# Mutational steps for a minibinder against FliT

The target was the flagellar protein FliT from Metabacillus.

Target sequence: MSAVKQAYELTEKLIELTNQSITIEDRDQRIEQITELLSKRDDLLSDIKPPFSEEENQLGKQMAIWNEQILSKFIELKKQIQMDLTQLKKTKATSNQYLDPYNLTNTDGMFYDKRK

Starting binder sequence: SSIFRALREALKAAKKLEESSDDEDDEEGRRLIDLAFLLILIVAAKVNKVRLNSIANGEDEEEIEEMERAAEEAMMAELERLIRELREQ

A model of the two together, with the target as the first chain:
Amino acid sequence: MSAVKQAYELTEKLIELTNQSITIEDRDQRIEQITELLSKRDDLLSDIKPPFSEEENQLGKQMAIWNEQILSKFIELKKQIQMDLTQLKKTKATSNQYLDPYNLTNTDGMFYDKRK
Amino acid sequence: SSIFRALREALKAAKKLEESSDDEDDEEGRRLIDLAFLLILIVAAKVNKVRLNSIANGEDEEEIEEMERAAEEAMMAELERLIRELREQ
Repeated sequence: MSAVKQAYELTEKLIELTNQSITIEDRDQRIEQITELLSKRDDLLSDIKPPFSEEENQLGKQMAIWNEQILSKFIELKKQIQMDLTQLKKTKATSNQYLDPYNLTNTDGMFYDKRK
Repeated sequence: SSIFRALREALKAAKKLEESSDDEDDEEGRRLIDLAFLLILIVAAKVNKVRLNSIANGEDEEEIEEMERAAEEAMMAELERLIRELREQ
């Protein structure tokens, strides 16, 4: 099987893996699986050189389309993790305030915006 | 490529350090490590786009190598900064 075809199959697995829903519980494992597949494809791609057949051009065009979708999913996942991190900081602040018997409810005016 | 391998090794080391911590409150560290992996994945996909376009269109390999090298250099600087932040946490 050609290196271009192998890269195509890895890209197909990547798009399948990124299209599955991701829970917080399986997210770390999903990122690890994605990293392994992308690393394998990166190794193949660095050794693939012209000239290419018409079949290889068509495989490349499909891979390019999938790669944009995969990249979009990575950006989306990064944003989800950033939001989770922000929420984690809010939850910590609320828990500390809740344990204080003179508790002020967590409002935007009291605990917000240590993000700088 | 060698840049992707080096970044993977750096993040594996950071993850190993995080895993040796028994601190349940280290969820922030786990999220930061995941962000670092996603930065690597995003840049790798962008760099790979250059190679995929070469296959799709037969673009000049010399231009592709120059663009790939520039993207790798930018990624390396950004990830070194992020990894340092993870270690200092």

All structures and binding outcomes described here were computed, and none was measured.

## Step 1

With S1D, E28D and L38F, predicted binding was reduced, and the starting design remained the parent sequence. Binder Leu38, on helix 2, had rested against target Ile31, Phe74, Leu77, Lys78 and Ile81. Phenylalanine lost the Lys78 contact, perhaps because a rigid ring fitted less well. Binder Asp1 also gave up a backbone hydrogen bond to target Asp42, although binder Asp28 gained a salt bridge to target Lys92.

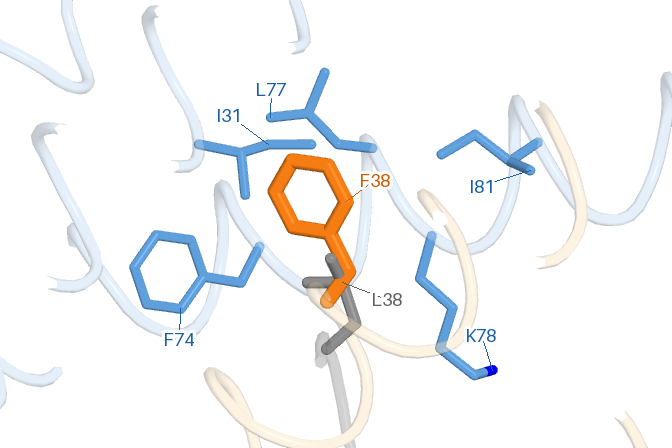
L38F beside target Ile31, Phe74, Leu77, Lys78 and Ile81, with the old side chain gray, the new one orange and target residues blue. Each close-up shows one of several predicted models, with close polar atoms joined by dashes; only those that persist from model to model count as bonds in the text.

## Step 2

L38V, A45L and K49Q left predicted binding essentially unchanged and were not retained. The shorter binder Val38 no longer reached target Ile31 or Ile81, while the longer binder Leu45 added contacts with target Leu38 and Ile70. Binder Gln49 replaced a salt bridge to target Glu68 with hydrogen bonds to Ala64, Asn67 and Glu68. These gains and losses may have cancelled.

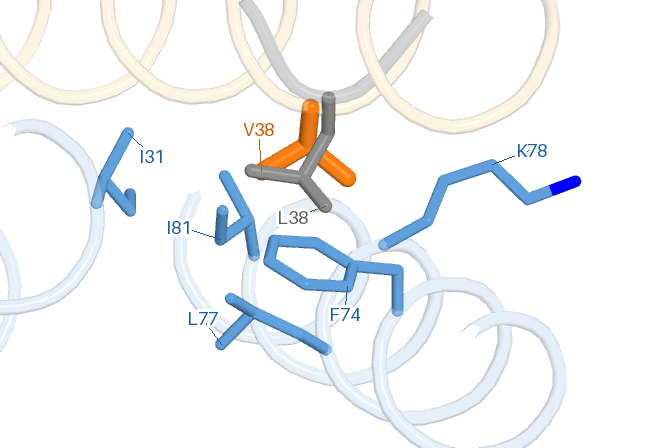
L38V with target Ile31, Phe74, Leu77, Lys78 and Ile81.

## Step 3

The variant carrying D25E, N57Y and E61S ranked about level with the parent sequence, which was kept. Binder loop position 25 had no stable contact before or after. Binder Tyr57 reached target Lys61, whereas binder Ser61, on helix 3, lost touch with target Lys49. These contacts appeared to be peripheral.

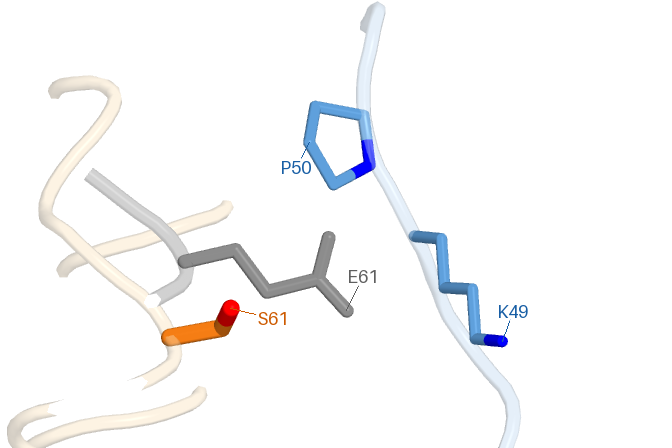
E61S near target Lys49 and Pro50.

## Step 4

R8G, L52F and I55Q had a strongly negative predicted effect and were discarded. No reliable binding arrangement emerged, so only the old contacts could be examined. Binder Arg8 had hydrogen-bonded to target Ser39, binder Leu52 had lain against target Leu45, Met63, Ala64 and Asn67, and binder Ile55 against target Ile48, Phe52 and Gly60. Glycine could have weakened helix 1, phenylalanine crowded its site, or glutamine suited nonpolar neighbours poorly.

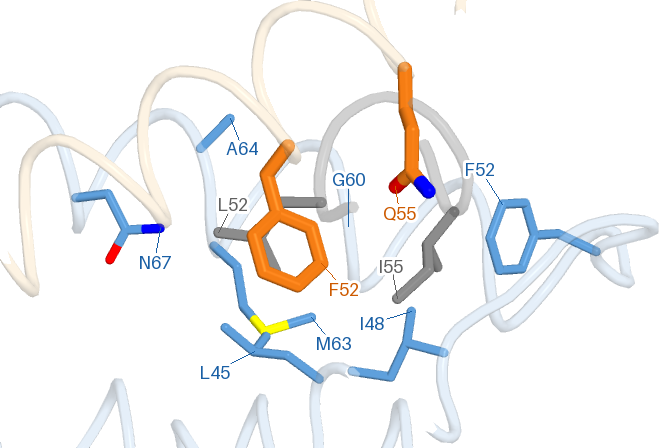
L52F and I55Q with target Leu45, Ile48, Phe52, Gly60, Met63, Ala64 and Asn67.

## Step 5

D23S, R31A and L38I made little difference in the prediction, and the parent sequence stood. Binder Ala31 removed a positive charge near target Arg27 but lost contact with Ile81. Binder Ile38 preserved leucine's contacts except with target Ile31, consistent with tolerance for a similar aliphatic side chain. Binder loop position 23 stayed clear of the target.

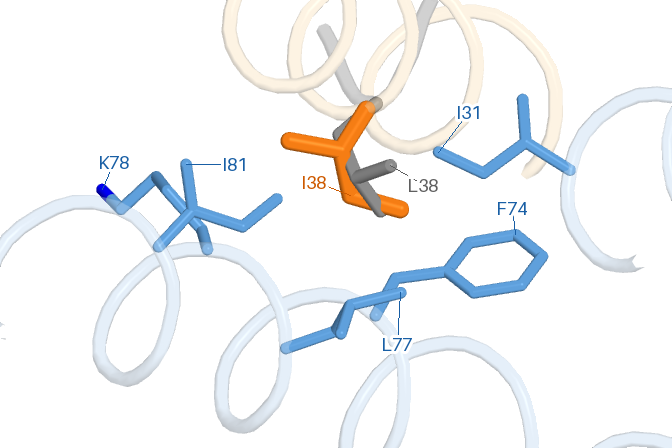
L38I among target Ile31, Phe74, Leu77, Lys78 and Ile81.

## Step 6

L38N, N48K and L52A were predicted to impair binding severely and were dropped. The complex could not be modelled with confidence. Binder Asn48 had hydrogen-bonded to target Arg41 and Asp42, and lysine may have been repelled by that arginine. The other mutations removed leucines from largely nonpolar sites, so any of the three could have contributed.

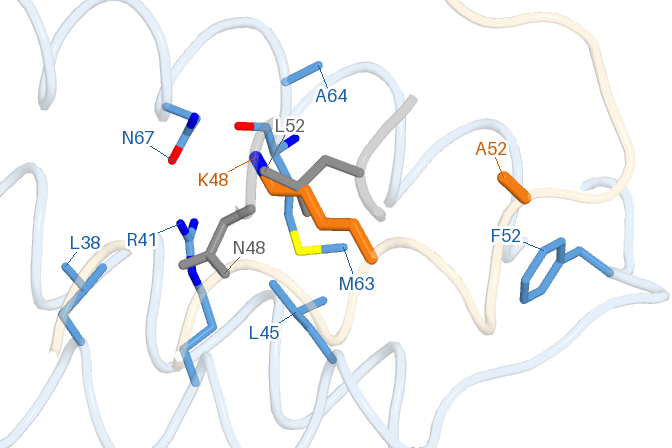
L52A and N48K, with the variant laid onto the earlier design's pose, near target Leu38, Arg41, Leu45, Phe52, Met63, Ala64 and Asn67.

## Step 7

The combination of E27D, L35A and L38E came out far behind in the prediction and was rejected. Binder Leu35 had covered target Lys78, Ile81 and Gln82, whereas alanine only grazed Ile81. Binder Glu38 lost target Ile31, Phe74 and Lys78 and placed a charge against Leu77 and Ile81, where it was probably costly to shield from water. Binder Asp27 fell short of target Leu88.

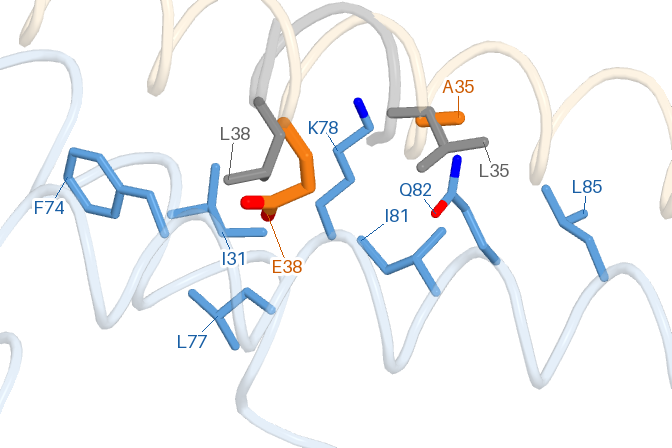
L38E and L35A with target Ile31, Phe74, Leu77, Lys78, Ile81, Gln82 and Leu85.

## Step 8

Predicted binding was about the same after D34S, R51K and E61Q, so none was carried forward. Binder Ser34 turned a like-charge approach to target Asp28 into a hydrogen bond but lost contact with Ile31. Binder Lys51 added hydrogen bonds to the backbone of target Leu45 and Ile48, and binder Gln61 reached target Pro50. The new polar bonds may merely have replaced bonds to water.

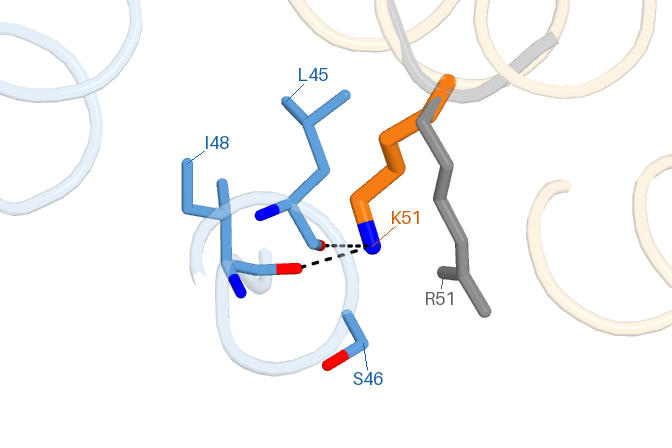
R51K beside target Leu45, Ser46 and Ile48.

## Step 9

F37Q, R51E and A56S were roughly neutral in the prediction and were set aside. Binder Gln37 traded contact with target Thr35 for a hydrogen bond to Glu32. Binder Glu51 still touched target Leu45 but brought a like charge near Asp42. Binder Ser56 hydrogen-bonded to the backbone of target Gly60 and Lys61, suggesting room for a small polar side chain.

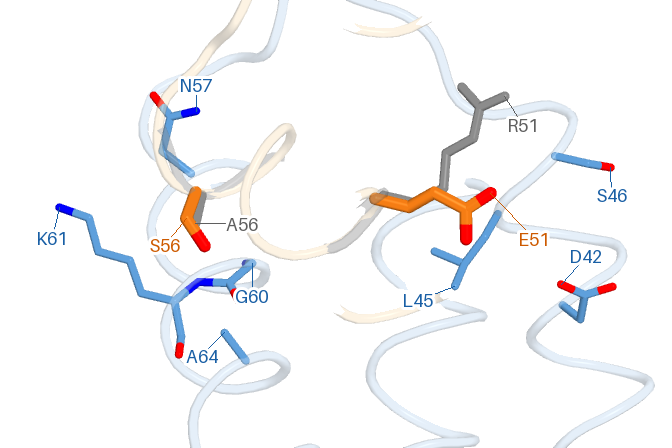
A56S and R51E with target Asp42, Leu45, Ser46, Asn57, Gly60, Lys61 and Ala64.

## Step 10

With R31L, F37W and L52M, the design ranked much like the parent sequence and did not replace it. Binder Leu31 removed the charge near target Arg27, and binder Trp37 kept phenylalanine's contacts with target Ile31 and Thr35. Binder Met52 exchanged target Leu45 for Arg41 while holding Met63, Ala64 and Asn67, as a flexible chain of similar size plausibly could.

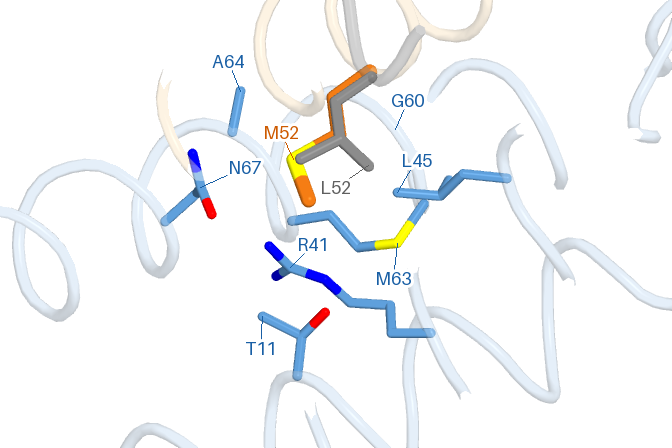
L52M with target Thr11, Arg41, Leu45, Gly60, Met63, Ala64 and Asn67.

## Step 11

R31A, L41N and L52I improved predicted binding, and this variant became the parent sequence. Binder Asn41 gave up leucine's contact with target Ile34 but hydrogen-bonded to Thr35 while still touching Leu38 and Phe74. Its amide may have suited this boundary between a hydroxyl group and nonpolar surface. Binder Ile52 kept all of leucine's partners, and binder Ala31 again removed the charge near target Arg27. R31A had also appeared in a neutral variant, but no mutation could be credited alone.

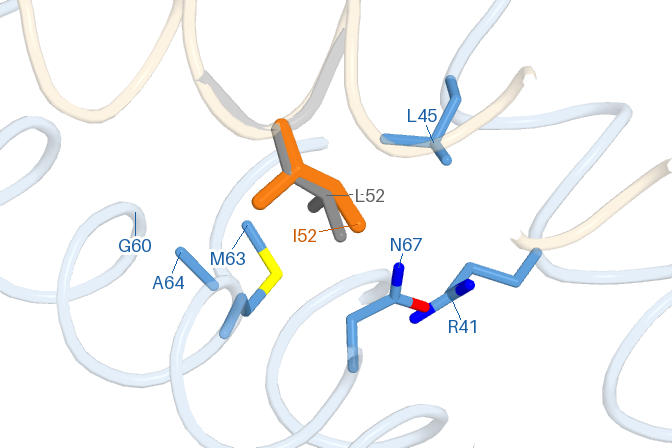
L52I among target Arg41, Leu45, Gly60, Met63, Ala64 and Asn67.

## Step 12

The predicted effect of L38V, N48Y and E61V was negative, and they were not kept. Binder Tyr48 bonded to the backbone of target Arg41 but lost asparagine's hydrogen bond to Asp42. Binder Val61 could not maintain the salt bridge that glutamate now made with target Lys49. Binder Val38 exchanged target Phe74 for Ile31. Since L38V had been tolerated in step 2, the lost polar contacts were plausible causes.

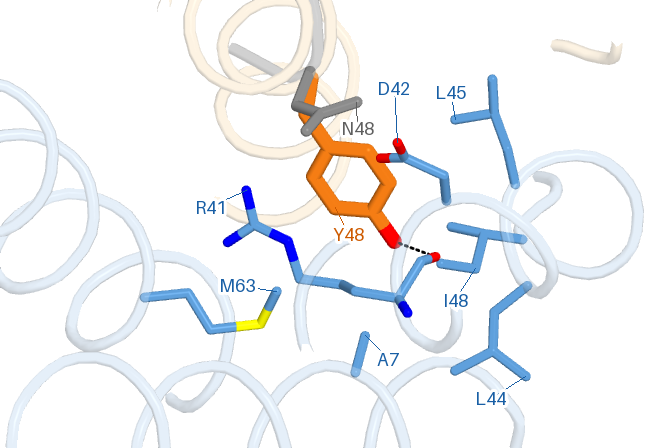
N48Y with target Ala7, Arg41, Asp42, Leu44, Leu45, Ile48 and Met63.

## Step 13

A variant with S2P, K49G and A56F ranked lower, leaving the parent sequence in place. Binder Gly49 lost the salt bridge to target Glu68 without the substitute bonds glutamine had offered, and may have loosened helix 2. Binder Phe56 reached target Val4, Phe52 and Met63 but left Lys61, a wider footprint that brought no net predicted benefit. Binder position 2 had no lasting contact in either form.

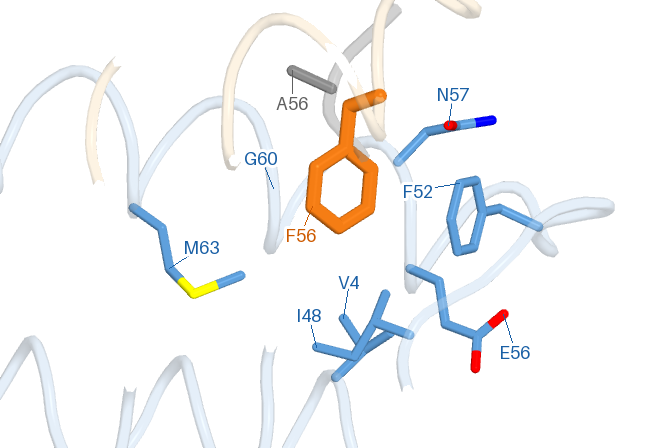
A56F with target Val4, Ile48, Phe52, Glu56, Asn57, Gly60 and Met63.

## Step 14

R8Y, G58Y and Q89Y reduced predicted binding and were discarded. Binder Tyr8, on helix 1, still lay against target Thr35 and Ser39 but lost arginine's salt bridge to Asp42, a possible cause of the decline. Binder Tyr58 found no stable partner, while binder Tyr89, at the chain's end, touched target Leu85 and Lys89.

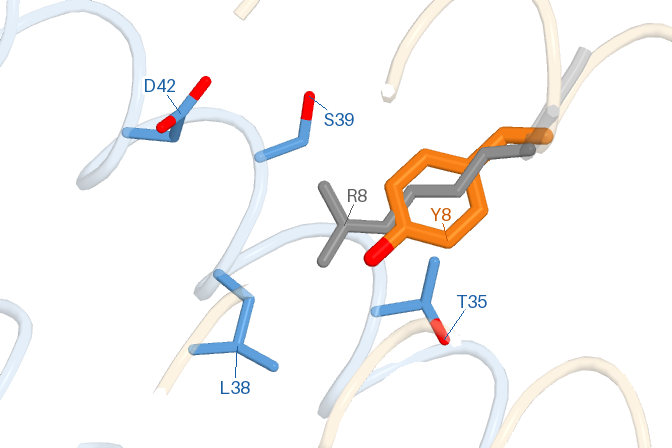
R8Y beside target Thr35, Leu38, Ser39 and Asp42.

## Step 15

L32N, N48E and S54G came out ahead in the prediction and were adopted into the parent sequence. Binder Glu48 replaced asparagine's hydrogen bonds with a salt bridge to target Arg41, which may have outweighed its proximity to the like-charged Asp42. Binder Asn32 still touched target Leu85, and binder position 54 remained marginal. Elsewhere, binder Asp34 gained a salt bridge to target Arg27 and binder Arg8 lost its own to target Asp42, so the gain could not be assigned to Glu48 alone.

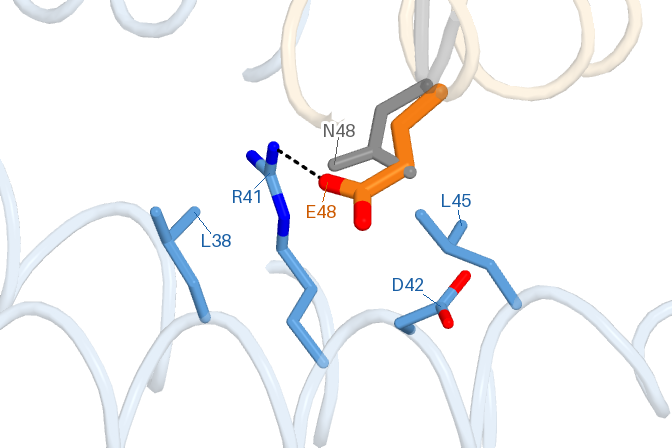
N48E with target Leu38, Arg41, Asp42 and Leu45.

## Step 16

K12E, E19R and A56F were predicted to impair binding and were rejected. Neither charge reversal on binder helix 1 involved a stable target contact. Binder Phe56 again left target Lys61 and reached Val4, Phe52 and Met63, now also Ile48. The binder shifted, losing the salt bridge from its Arg5 to target Asp43. The ring may have fitted only by displacing the binder.

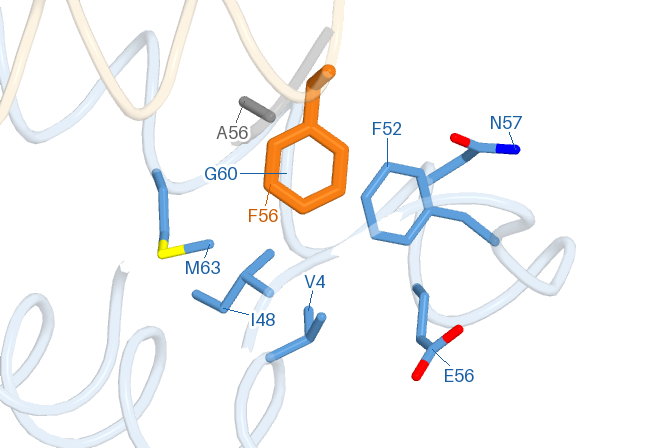
A56F, with the old binder laid onto the new pose, near target Val4, Ile48, Phe52, Glu56, Asn57, Gly60 and Met63.

## Step 17

Predicted binding was sharply reduced by N41I, A56Y and D60F, which were not retained. Binder Ile41 lost the hydrogen bond to target Thr35 and contact with Leu38, though it gained Ile34. Binder Tyr56 touched only target Gly60, and binder Phe60 had no stable partner. The binder moved again. Leucine had been tolerated at position 41, so lost polarity alone seemed insufficient to explain the drop, and bulk at position 56 may have contributed.

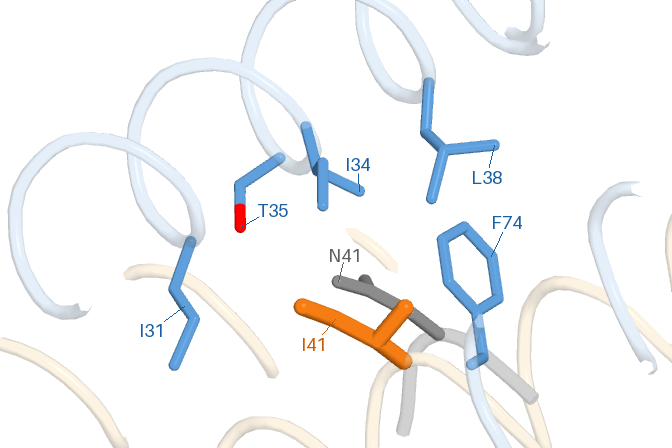
N41I with target Ile31, Ile34, Thr35, Leu38 and Phe74.

## Final design and what the predictions favored

The best design came from step 15 and carried R31A, L32N, L41N, N48E, L52I and S54G. It ranked far higher than the starting design, with a confidently predicted interface.

Final binder sequence: SSIFRALREALKAAKKLEESSDDEDDEEGRANIDLAFLLINIVAAKVEKVRINGIANGEDEEEIEEMERAAEEAMMAELERLIRELREQ

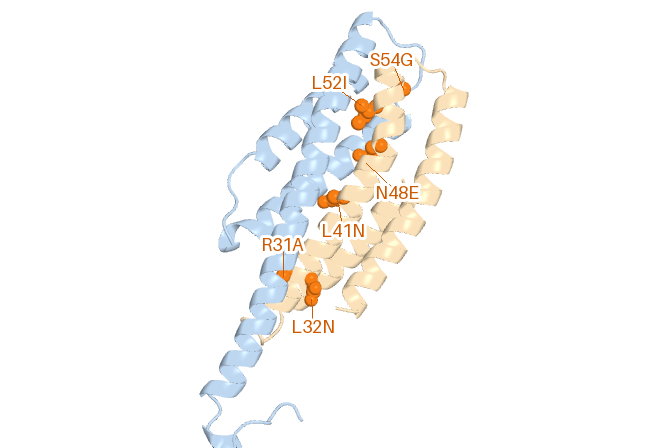
The whole final complex, with the target pale blue, the binder pale orange and side chains that differ from the start as orange spheres.

Binder helix 2 carried most of the interface, although mutations were always tested together and individual preferences remained inferences. The predictions favored aliphatic side chains at binder positions 35, 38 and 42, facing the target surface from Phe74 to Ile81, and at 52 and 55, facing target Leu45, Met63 and Phe52. Leucine or isoleucine suited position 38, and either of these or methionine suited 52.

Among polar contacts, the predictions favored binder Asn41 beside target Thr35, binder Glu48 opposite target Arg41, and a residue at binder position 49 able to bond to target Glu68. Binder position 56 was best kept small, as alanine or serine. The substitutions to avoid, all seen only in lower-ranked variants, were polar or aromatic residues at binder position 38, alanine at 35, alanine or phenylalanine at 52, lysine or tyrosine at 48, aromatic rings at 56, and glycine at 8 or 49.